# A nanobody against a phage head-tail adapter protein

The target, a phage head-tail adapter protein from Cytophagales: MIDLNNFRYIISIFNILKEKNSVGQEKEVLNHYSDFYCAKYDWSNKEQYEGKNLIESNIKVFRIYYDENINTSYVLKFEDKFYDIKGVKEIGYKDGIEITAQYKSNK

The starting nanobody (VHH): QVQLQESGGGLVQAGGSLRLSCAVSGIDFSNYVLYWYRQAPGKQRELVAIITSKGKTIYADSAKGRFTISRDNTKNTVYLQMDNLKPEDTAVYYCNAVYRRDEYWGQGTQVTVSS

Predicted starting complex, target first:
């Protein structure tokens, strides 16, 4: 069971939609899906990430109430930064989900 | 071309009220999700409130019950009504607009709440 007292943060979630531009070509755009109160957990130990060389300081873990639609194609905004969703795990039996997110570095 | 300009900040006594405005020019405002953030000296920027393109609002714990975000699409303006202000509300307040892959920030307006 998810502890409501730890839901002190807010995330915005965006999904991918396909839209046609003025010449009829389909393109992918971000669509605002929903906002969630969440618990936030920092992931700072890359030795535990199955031996892969990822930038650990860019990984954050969030917990929200259960949502059946959020997946790794979605994008997450936390505070003033955008994150790619790298994993979504169910908590209990539809009690919530845990989202693993990686900071989206702009070029 | 696109500009977000905050206004309405200033000095106010604790318990008082301020209404912040963010005027948006250069874009079609109606499709954007609008955010208010604030940043006190030496602290990280933090979310205050969100208003979606459909008008749904969500508030950080620090703002609930005291602050109200609203939008007027005919004036291309988002507002933050701040009531019962406290010294800990002292910060630079920023508006932020997001649609598709576009993100825009204002330059901020200072709010100072004296005891």
């Amino acid at each position: 069971m998810i502890d409501l007292n730890n839901f002190r943060y807010i995330i915005s979630i965006f999904n991918i939609l396909k839209e046609k531009n003025s010449v009829g070509q389909e393109k992918e755009v971000l669509n605002h899906y929903s906002d969630f109160y969440c618990a936030k957990y920092d992931w700072s130990n890359k030795e535990q990430y199955e031996g892969k060389n990822l930038i650990e300081s860019n990984i954050k873990v969030f917990r929200i109430y259960y949502d059946e639609n959020i997946n790794t194609s979605y994008v997450l905004k936390f505070e003033d930064k955008f994150y790619d969703i790298k994993g979504v795990k169910e908590i209990g039996y539809k009690d919530g989900i845990e989202i693993t997110a990686q900071y989206k570095s702009n070029k | 071309q696109v500009q977000l300009q905050e206004s309405g900040g200033g000095l106010v006594q604790a318990g008082g009220s301020l209404r912040l405005s963010c005027a948006v020019s250069g874009i079609d405002f109606s499709n954007y999700v609008l955010y208010w953030y604030r940043q006190a000296p030496g602290k990280q920027r933090e979310l205050v409130a969100i208003i979606t393109s459909k008008g749904k609002t969500i508030y950080a714990d620090s703002a609930k019950g005291r602050f109200t975000i609203s939008r007027d699409n005919t004036k291309n303006t988002v507002y933050l009504q701040m009531d019962n202000l406290k010294p800990e509300d002292t910060a630079v307040y920023y508006c932020n607009a997001v649609y598709r892959r576009d993100e825009y920030w204002g330059q901020g307006t200072q709010v100072t709440v004296s005891s």

The site lies mostly on the target's strands, which present nonpolar side chains (Ile10, Phe14, Val29, Leu30, Phe82) among polar and charged ones (Ser12, Glu19, His32, Asp35, Tyr37, Lys77). The binder's three CDR loops cover these strands, while its framework meets a target loop at Glu79 and Asp80. Numbering is sequential along each chain, with no antibody scheme.

All structures and outcomes here are computed predictions, untested by experiment. Each trial mutates the reference, meaning the best binder design so far.

## The CDRs along the target's strands

What is the predicted net effect on binding of S53K with R101I? Binder Ser53 in CDR2 has no lasting contact with the target, and Arg101 in CDR3 rests against target Leu30.

A net loss is predicted. The variant cannot be placed reliably on the target, so its contacts are unknown, and neither mutation can be singled out.

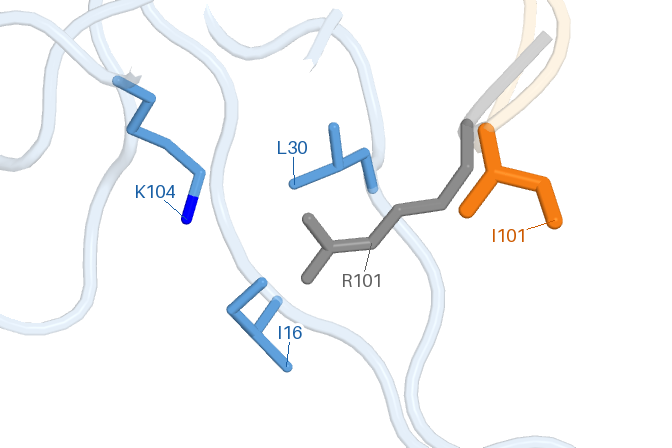
R101I near target Ile16, Leu30 and Lys104, with the old side chain gray, the new one orange and target residues blue. The close-ups each come from a single predicted structure, whose polar contacts are dashed; a bond that most other predictions lack is treated as absent in the text.

What happens to modelled affinity when V33F is introduced? Binder Val33 in CDR1 sits against target His32.

Modelled affinity falls sharply, and no dependable binding arrangement emerges. A phenyl ring may be too large for the space that valine fills beside the histidine.

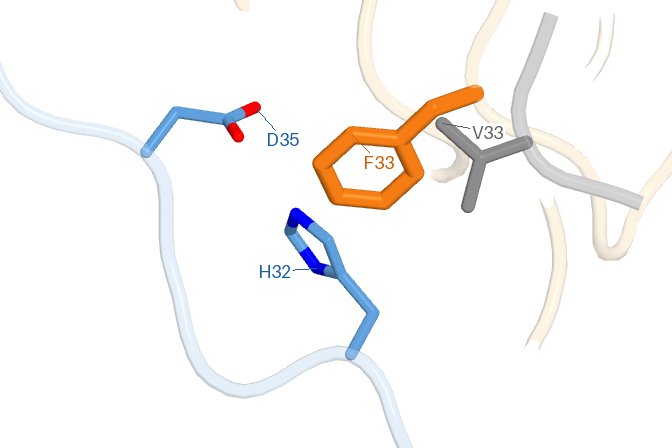
V33F beside target His32 and Asp35.

How does I58G with Y59F stack up against the reference on predicted binding? In CDR2, Ile58 lies across target Ile10, Asp35 and Tyr37, and the backbone of binder Tyr59 hydrogen-bonds to that same tyrosine.

It is predicted to be far behind, with no clear placement. Glycine removes a whole packing side chain, whereas phenylalanine could still make a backbone bond. That makes I58G the likelier cause, though the pair cannot establish it.

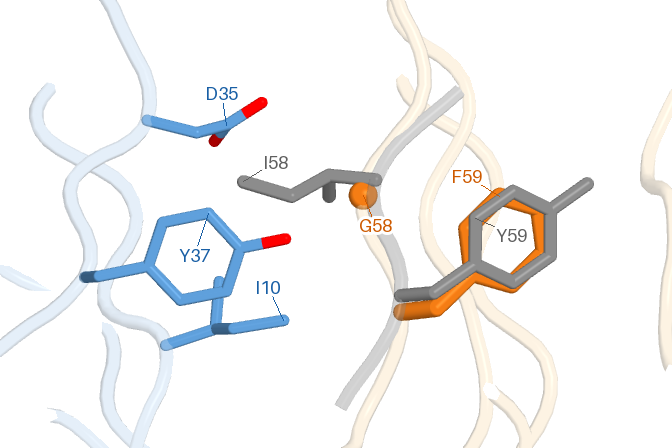
I58G and Y59F with target Ile10, Asp35 and Tyr37.

Is Y35I with R100S predicted to give a stronger binder or a weaker one? Binder Tyr35 in CDR1 hydrogen-bonds to target Ser12 and leans on Lys77. Binder Arg100 in CDR3 forms a salt bridge with target Glu19 and touches Val29.

A much weaker one is predicted, and its position on the target is uncertain. Isoleucine lacks the hydroxyl and serine lacks the charge, so either loss, or both, could be responsible.

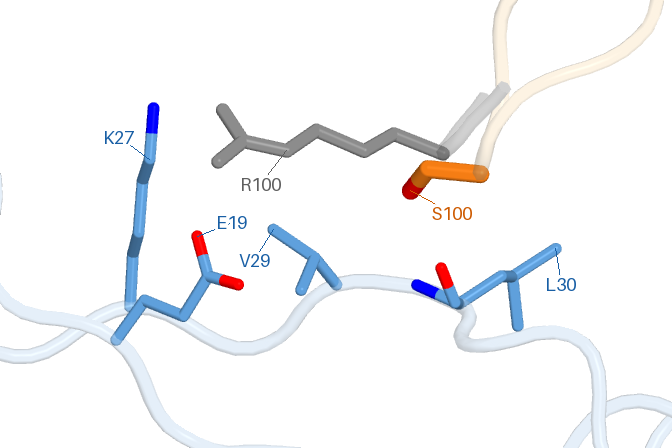
R100S, laid onto the reference's pose, near target Glu19, Val29 and Leu30.

Is T52D with R101I expected to enhance affinity or reduce it? Binder Thr52 in CDR2 only grazes target His32 and Asp35, while binder Arg101 rests on target Leu30.

The pair is expected to enhance it, and both mutations enter the reference. Asp52 now presses against target His32, despite the like charge of nearby Asp35, and Ile101 settles on target Val29. Elsewhere, binder Tyr35 gains packing against target Ser12, and binder Ile58 against target Phe36. A closer fit across the site may explain the gain, but the credit cannot be divided between the mutations.

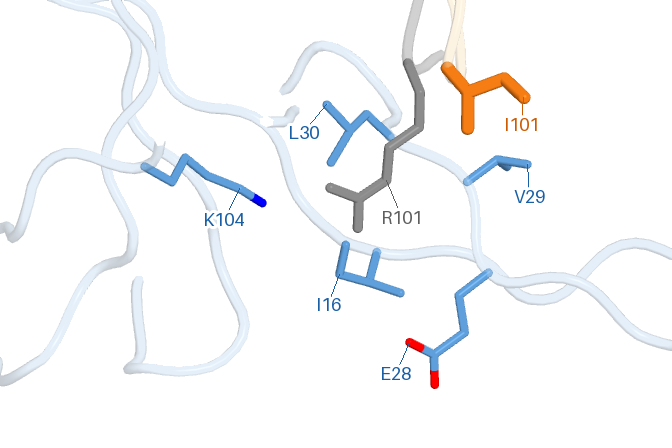
R101I among target Glu28, Val29 and Leu30.

## Around target Phe14 and Lys77

What net effect on binding is computed for V98T? Binder Val98 in CDR3 nestles against target Phe14 and Phe82.

A large net loss is computed, with no trustworthy bound structure. Threonine is nearly the same shape as valine, so the likely problem is a hydroxyl where the two aromatic rings favor a methyl group.

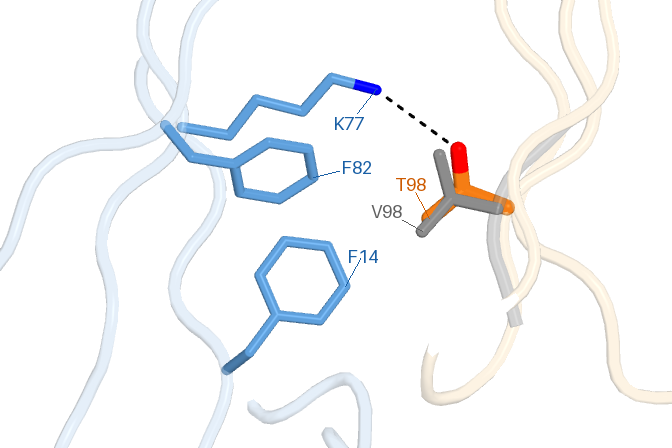
V98T with target Phe14, Lys77 and Phe82.

What happens to predicted affinity with Y35R and I101V? Binder Tyr35 hydrogen-bonds to target Ser12 and lies against both it and Lys77, while binder Ile101 touches target Val29.

Predicted affinity drops steeply, and the contacts cannot be read with confidence. Arginine would bring positive charge close to target Lys77, a plausible cause, although shortening residue 101 may contribute.

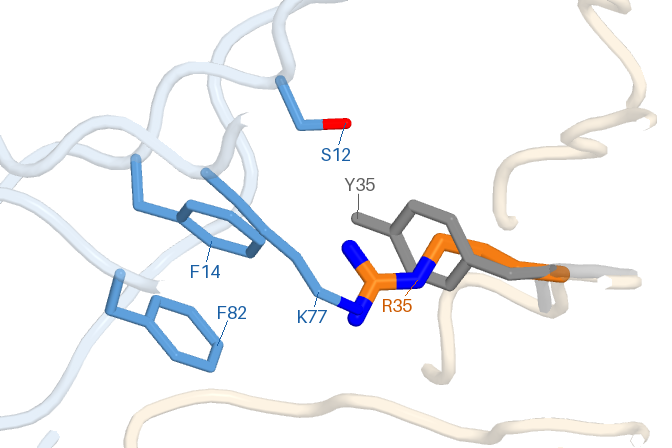
Y35R, overlaid on the reference's pose, with target Ser12, Phe14, Lys77 and Phe82.

How does V98W compare with the reference on modelled binding? It replaces the valine on target Phe14 and Phe82 with the largest aromatic side chain.

It is modelled far behind and finds no convincing fit. Tryptophan is probably too bulky. Together with V98T, this suggests that the position needs a side chain both small and nonpolar.

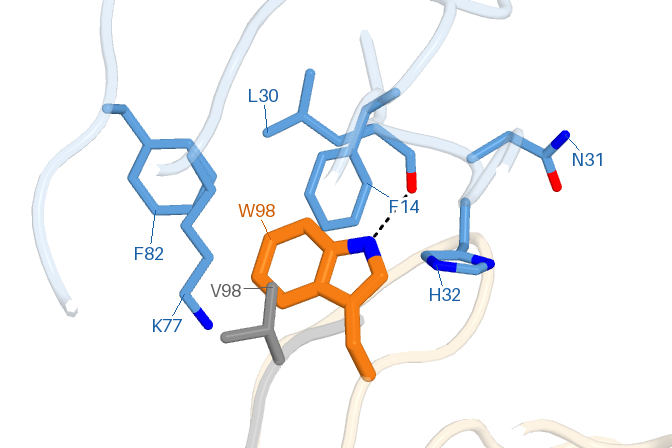
V98W among target Phe14, Leu30, His32 and Phe82.

## The CDR2 contacts and the edge of CDR1

Do D52Q and Y59R make a stronger or a weaker predicted binder? Binder Asp52 touches target His32 near Asp35, and binder Tyr59 bonds through its backbone to target Tyr37.

They make a much weaker one in the prediction. Gln52 keeps the His32 contact and adds a hydrogen bond to target Asp35, and Arg59 keeps the backbone bond, but binder Ile58 loses target Phe36. These contacts hardly explain so large a drop. Replacing an apparent repulsion with a hydrogen bond does not guarantee a better design.

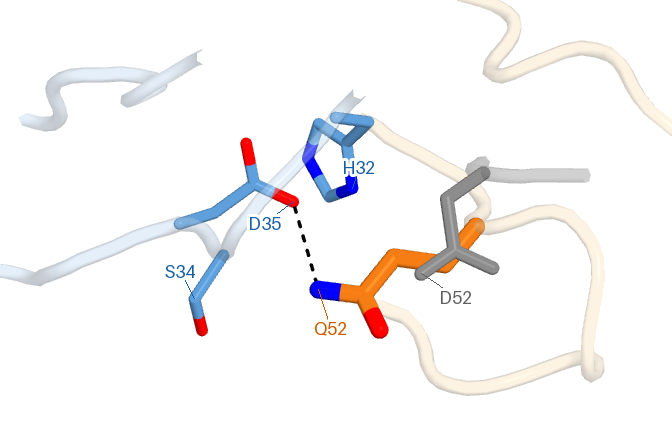
D52Q beside target His32, Ser34 and Asp35.

Should D28G be expected to raise affinity or lower it? Binder Asp28 in CDR1 makes no consistent contact with the target.

It is expected to raise it, and D28G joins the reference. Gly28 has no consistent contact either, so the interface offers no direct explanation. Removing a charge or freeing the loop's backbone might help indirectly.

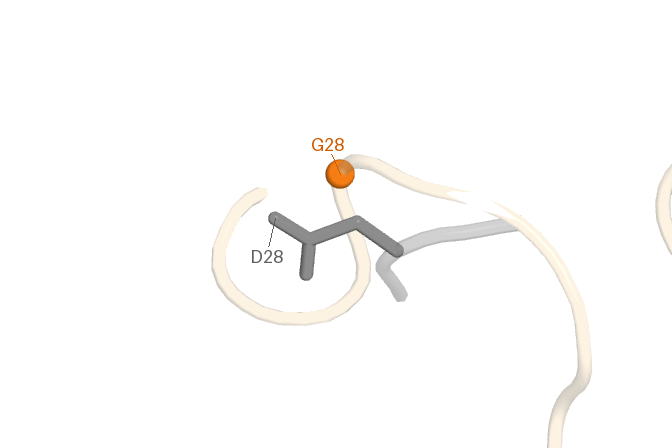
D28G, with no target residue close enough to be drawn.

## The patches at target Lys77 and Val29

What is the modelled net effect of E103V on binding? Binder Glu103 in CDR3 forms a salt bridge with target Lys77 and lies against Phe82.

Essentially no net effect is modelled, so the reference keeps glutamate. Val103 gives up the salt bridge but still touches target Phe82. Either the bridge adds little, or nonpolar packing makes up for it.

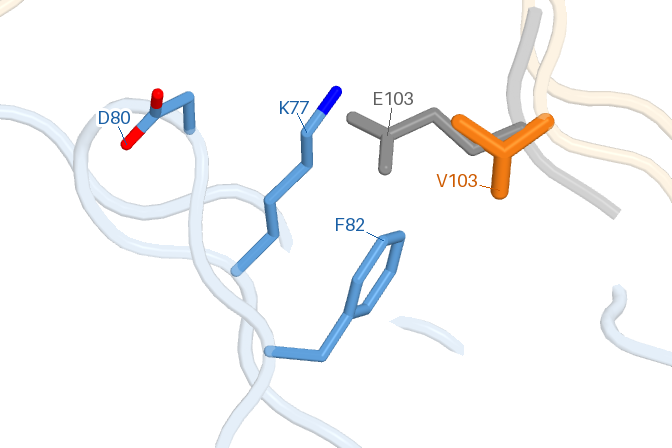
E103V with target Lys77, Asp80 and Phe82.

What does I101L do to computed affinity? Binder Ile101 rests on target Val29.

Computed affinity holds about steady, and isoleucine stays. Leucine reaches the same valine, suggesting that this nonpolar contact tolerates a change in branching.

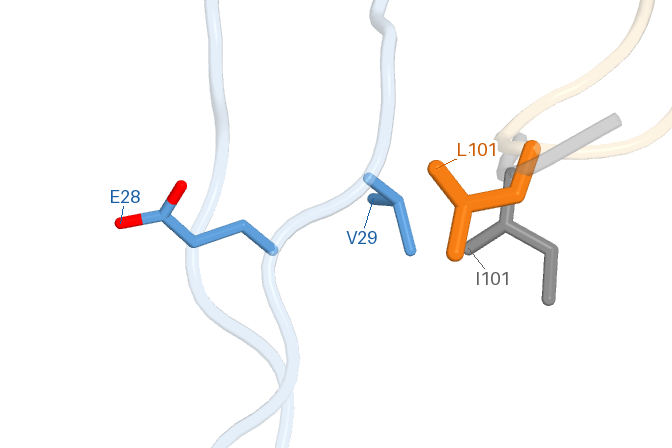
I101L beside target Glu28 and Val29.

Where does Y35E stand against the reference on predicted binding? The binder's tyrosine hydrogen-bonds to target Ser12 and also contacts Lys77.

It is predicted to stand far behind, without a reliable placement. Glutamate might in principle pair with the lysine, but that apparently cannot replace the ring and its hydroxyl. As a lone mutation, it shows that Tyr35 matters in its own right.

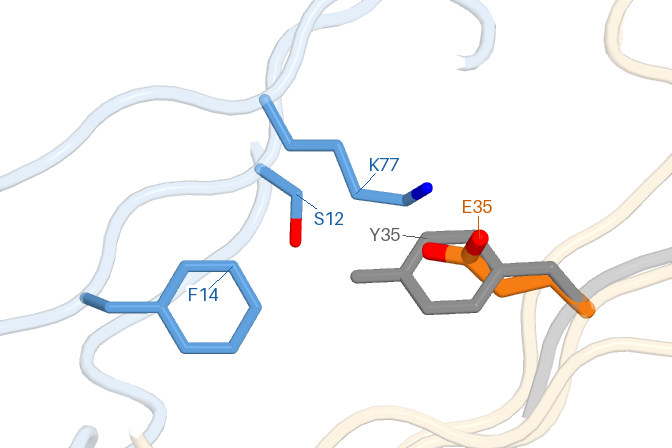
Y35E, set onto the reference's pose, with target Ser12, Phe14 and Lys77.

Is R100H modelled as a stronger binder or a weaker one? In this reference, binder Arg100 pairs with target Glu19, touches Val29 and shares a backbone-to-backbone hydrogen bond with Leu30.

It is modelled as weaker. His100 preserves the Val29 and Leu30 contacts but loses the salt bridge, probably because histidine is shorter and mostly uncharged. This charge pair appears harder to replace than the one at binder position 103.

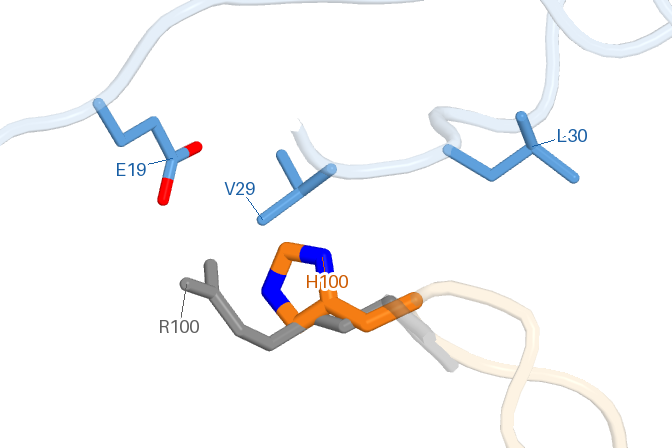
R100H with target Glu19, Val29 and Leu30.

## The CDR2 and CDR3 flanks

What net change in binding is predicted for D52G? Binder Asp52 lies against target His32, with the negative charge of target Asp35 close by.

A large net loss is predicted. Gly52 holds no steady contact with the target. Any relief from repulsion seems outweighed by the lost packing, or by added flexibility in CDR2.

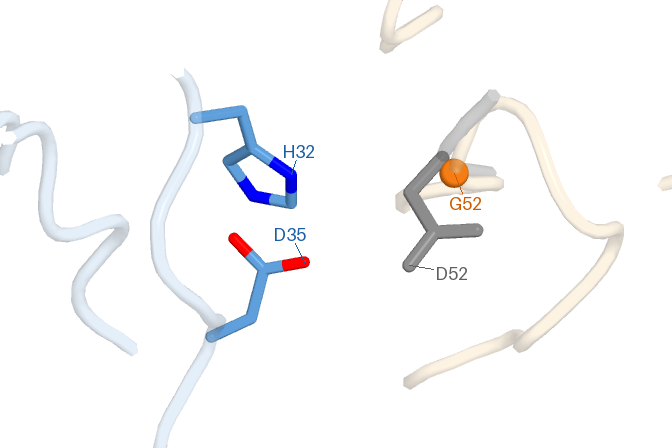
D52G near target His32 and Asp35.

How does modelled affinity respond to Y59H with R100S? Binder Tyr59 makes its backbone bond to target Tyr37, and binder Arg100 engages target Glu19, Val29 and Leu30.

Modelled affinity falls. His59 retains its backbone bond, while Ser100 keeps only the Val29 contact, losing both the salt bridge and the bond to Leu30. This fits the result for R100H, although Y59H may share responsibility.

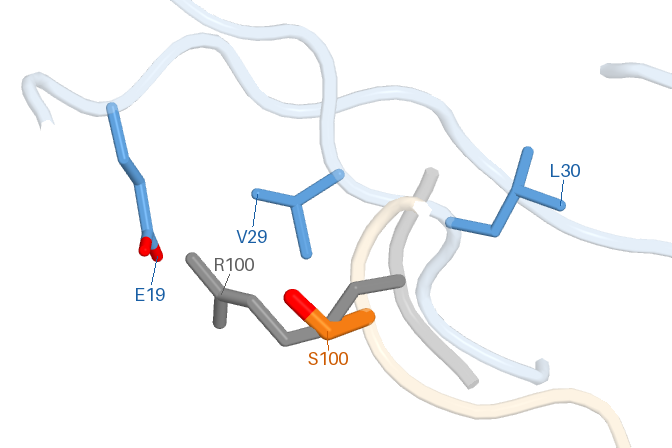
R100S beside target Glu19, Val29 and Leu30.

How does Y35I with R100M measure up on computed binding? Binder Tyr35 contacts target Ser12 and Lys77, and binder Arg100 reaches target Glu19 alongside Val29 and Leu30.

It is computed to be far behind the reference, with no well-defined bound position. Methionine offers length without charge, and isoleucine offers neither ring nor hydroxyl. Every variant that replaces Tyr35 suffers a large drop, which points toward Y35I without isolating it.

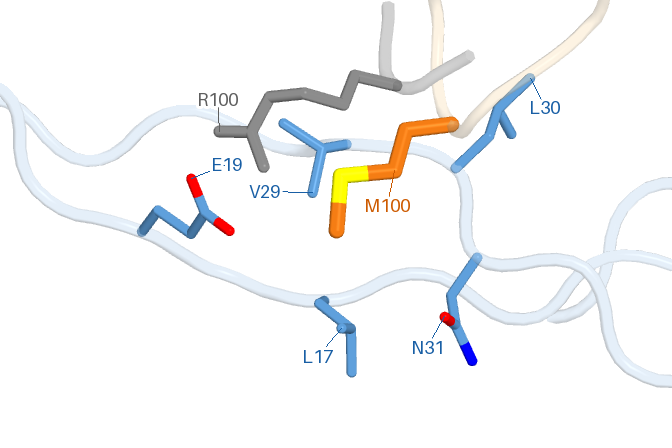
R100M, laid onto the reference's pose, near target Glu19, Val29 and Leu30.

Is I58A predicted to bind more strongly or more weakly than the reference? Binder Ile58 spans target Ile10, Asp35, Phe36 and Tyr37.

It is predicted to bind more weakly. Ala58 still touches target Ile10 and Tyr37 but no longer reaches Asp35 or Phe36. The patch seems to reward a larger nonpolar side chain, consistent with the steeper loss in the variant containing I58G.

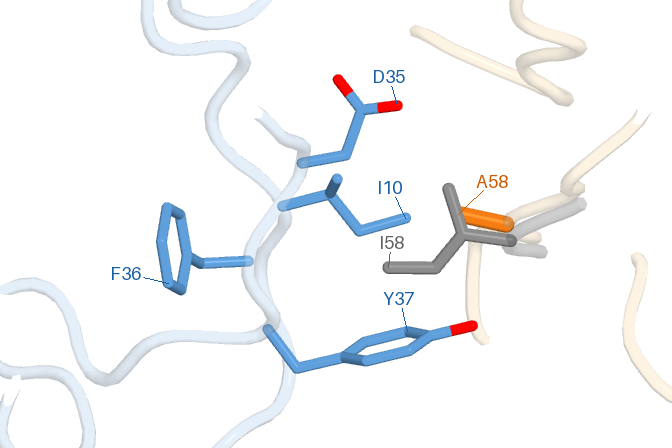
I58A with target Ile10, Asp35, Phe36 and Tyr37.

## The whole interface

The best design carries D28G, T52D and R101I. It is predicted to bind far better than the start, with moderate confidence in the modelled interface.

Its sequence: QVQLQESGGGLVQAGGSLRLSCAVSGIGFSNYVLYWYRQAPGKQRELVAIIDSKGKTIYADSAKGRFTISRDNTKNTVYLQMDNLKPEDTAVYYCNAVYRIDEYWGQGTQVTVSS

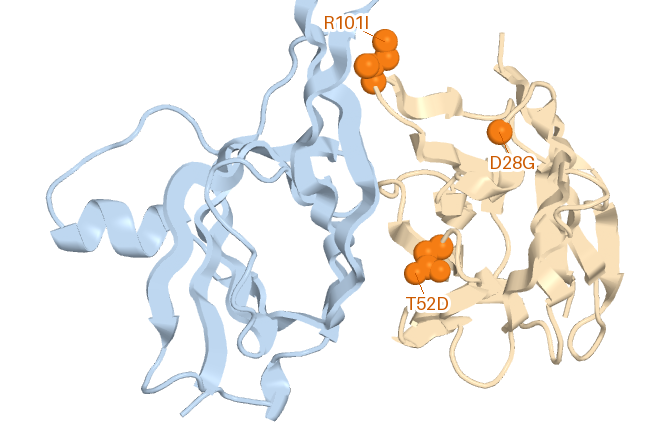
The final complex, with the target pale blue, the binder pale orange and side chains that differ from the start as orange spheres.

Against this target, the predictions favor a binder with tyrosine at 35 for target Ser12 and Lys77, a small nonpolar side chain at 98 for target Phe14 and Phe82, and a compact one at 33 beside target His32. In CDR2, they favor isoleucine's reach at 58 and aspartate at 52, despite the neighboring like charge. In CDR3, they favor arginine at 100 for target Glu19, accept isoleucine or leucine at 101, and tolerate glutamate or valine at 103. Glycine is preferred to aspartate at 28, for reasons the contacts do not reveal. The binder's framework residues Tyr37, Arg45, Leu47 and Trp105 meet the target's Glu79 and Asp80 loop, but no trial tests them.

The predictions argue against replacing binder Tyr35, adding large rings at 33 or 98, making 98 polar, trimming 52 or 58, and removing the positive charge at 100.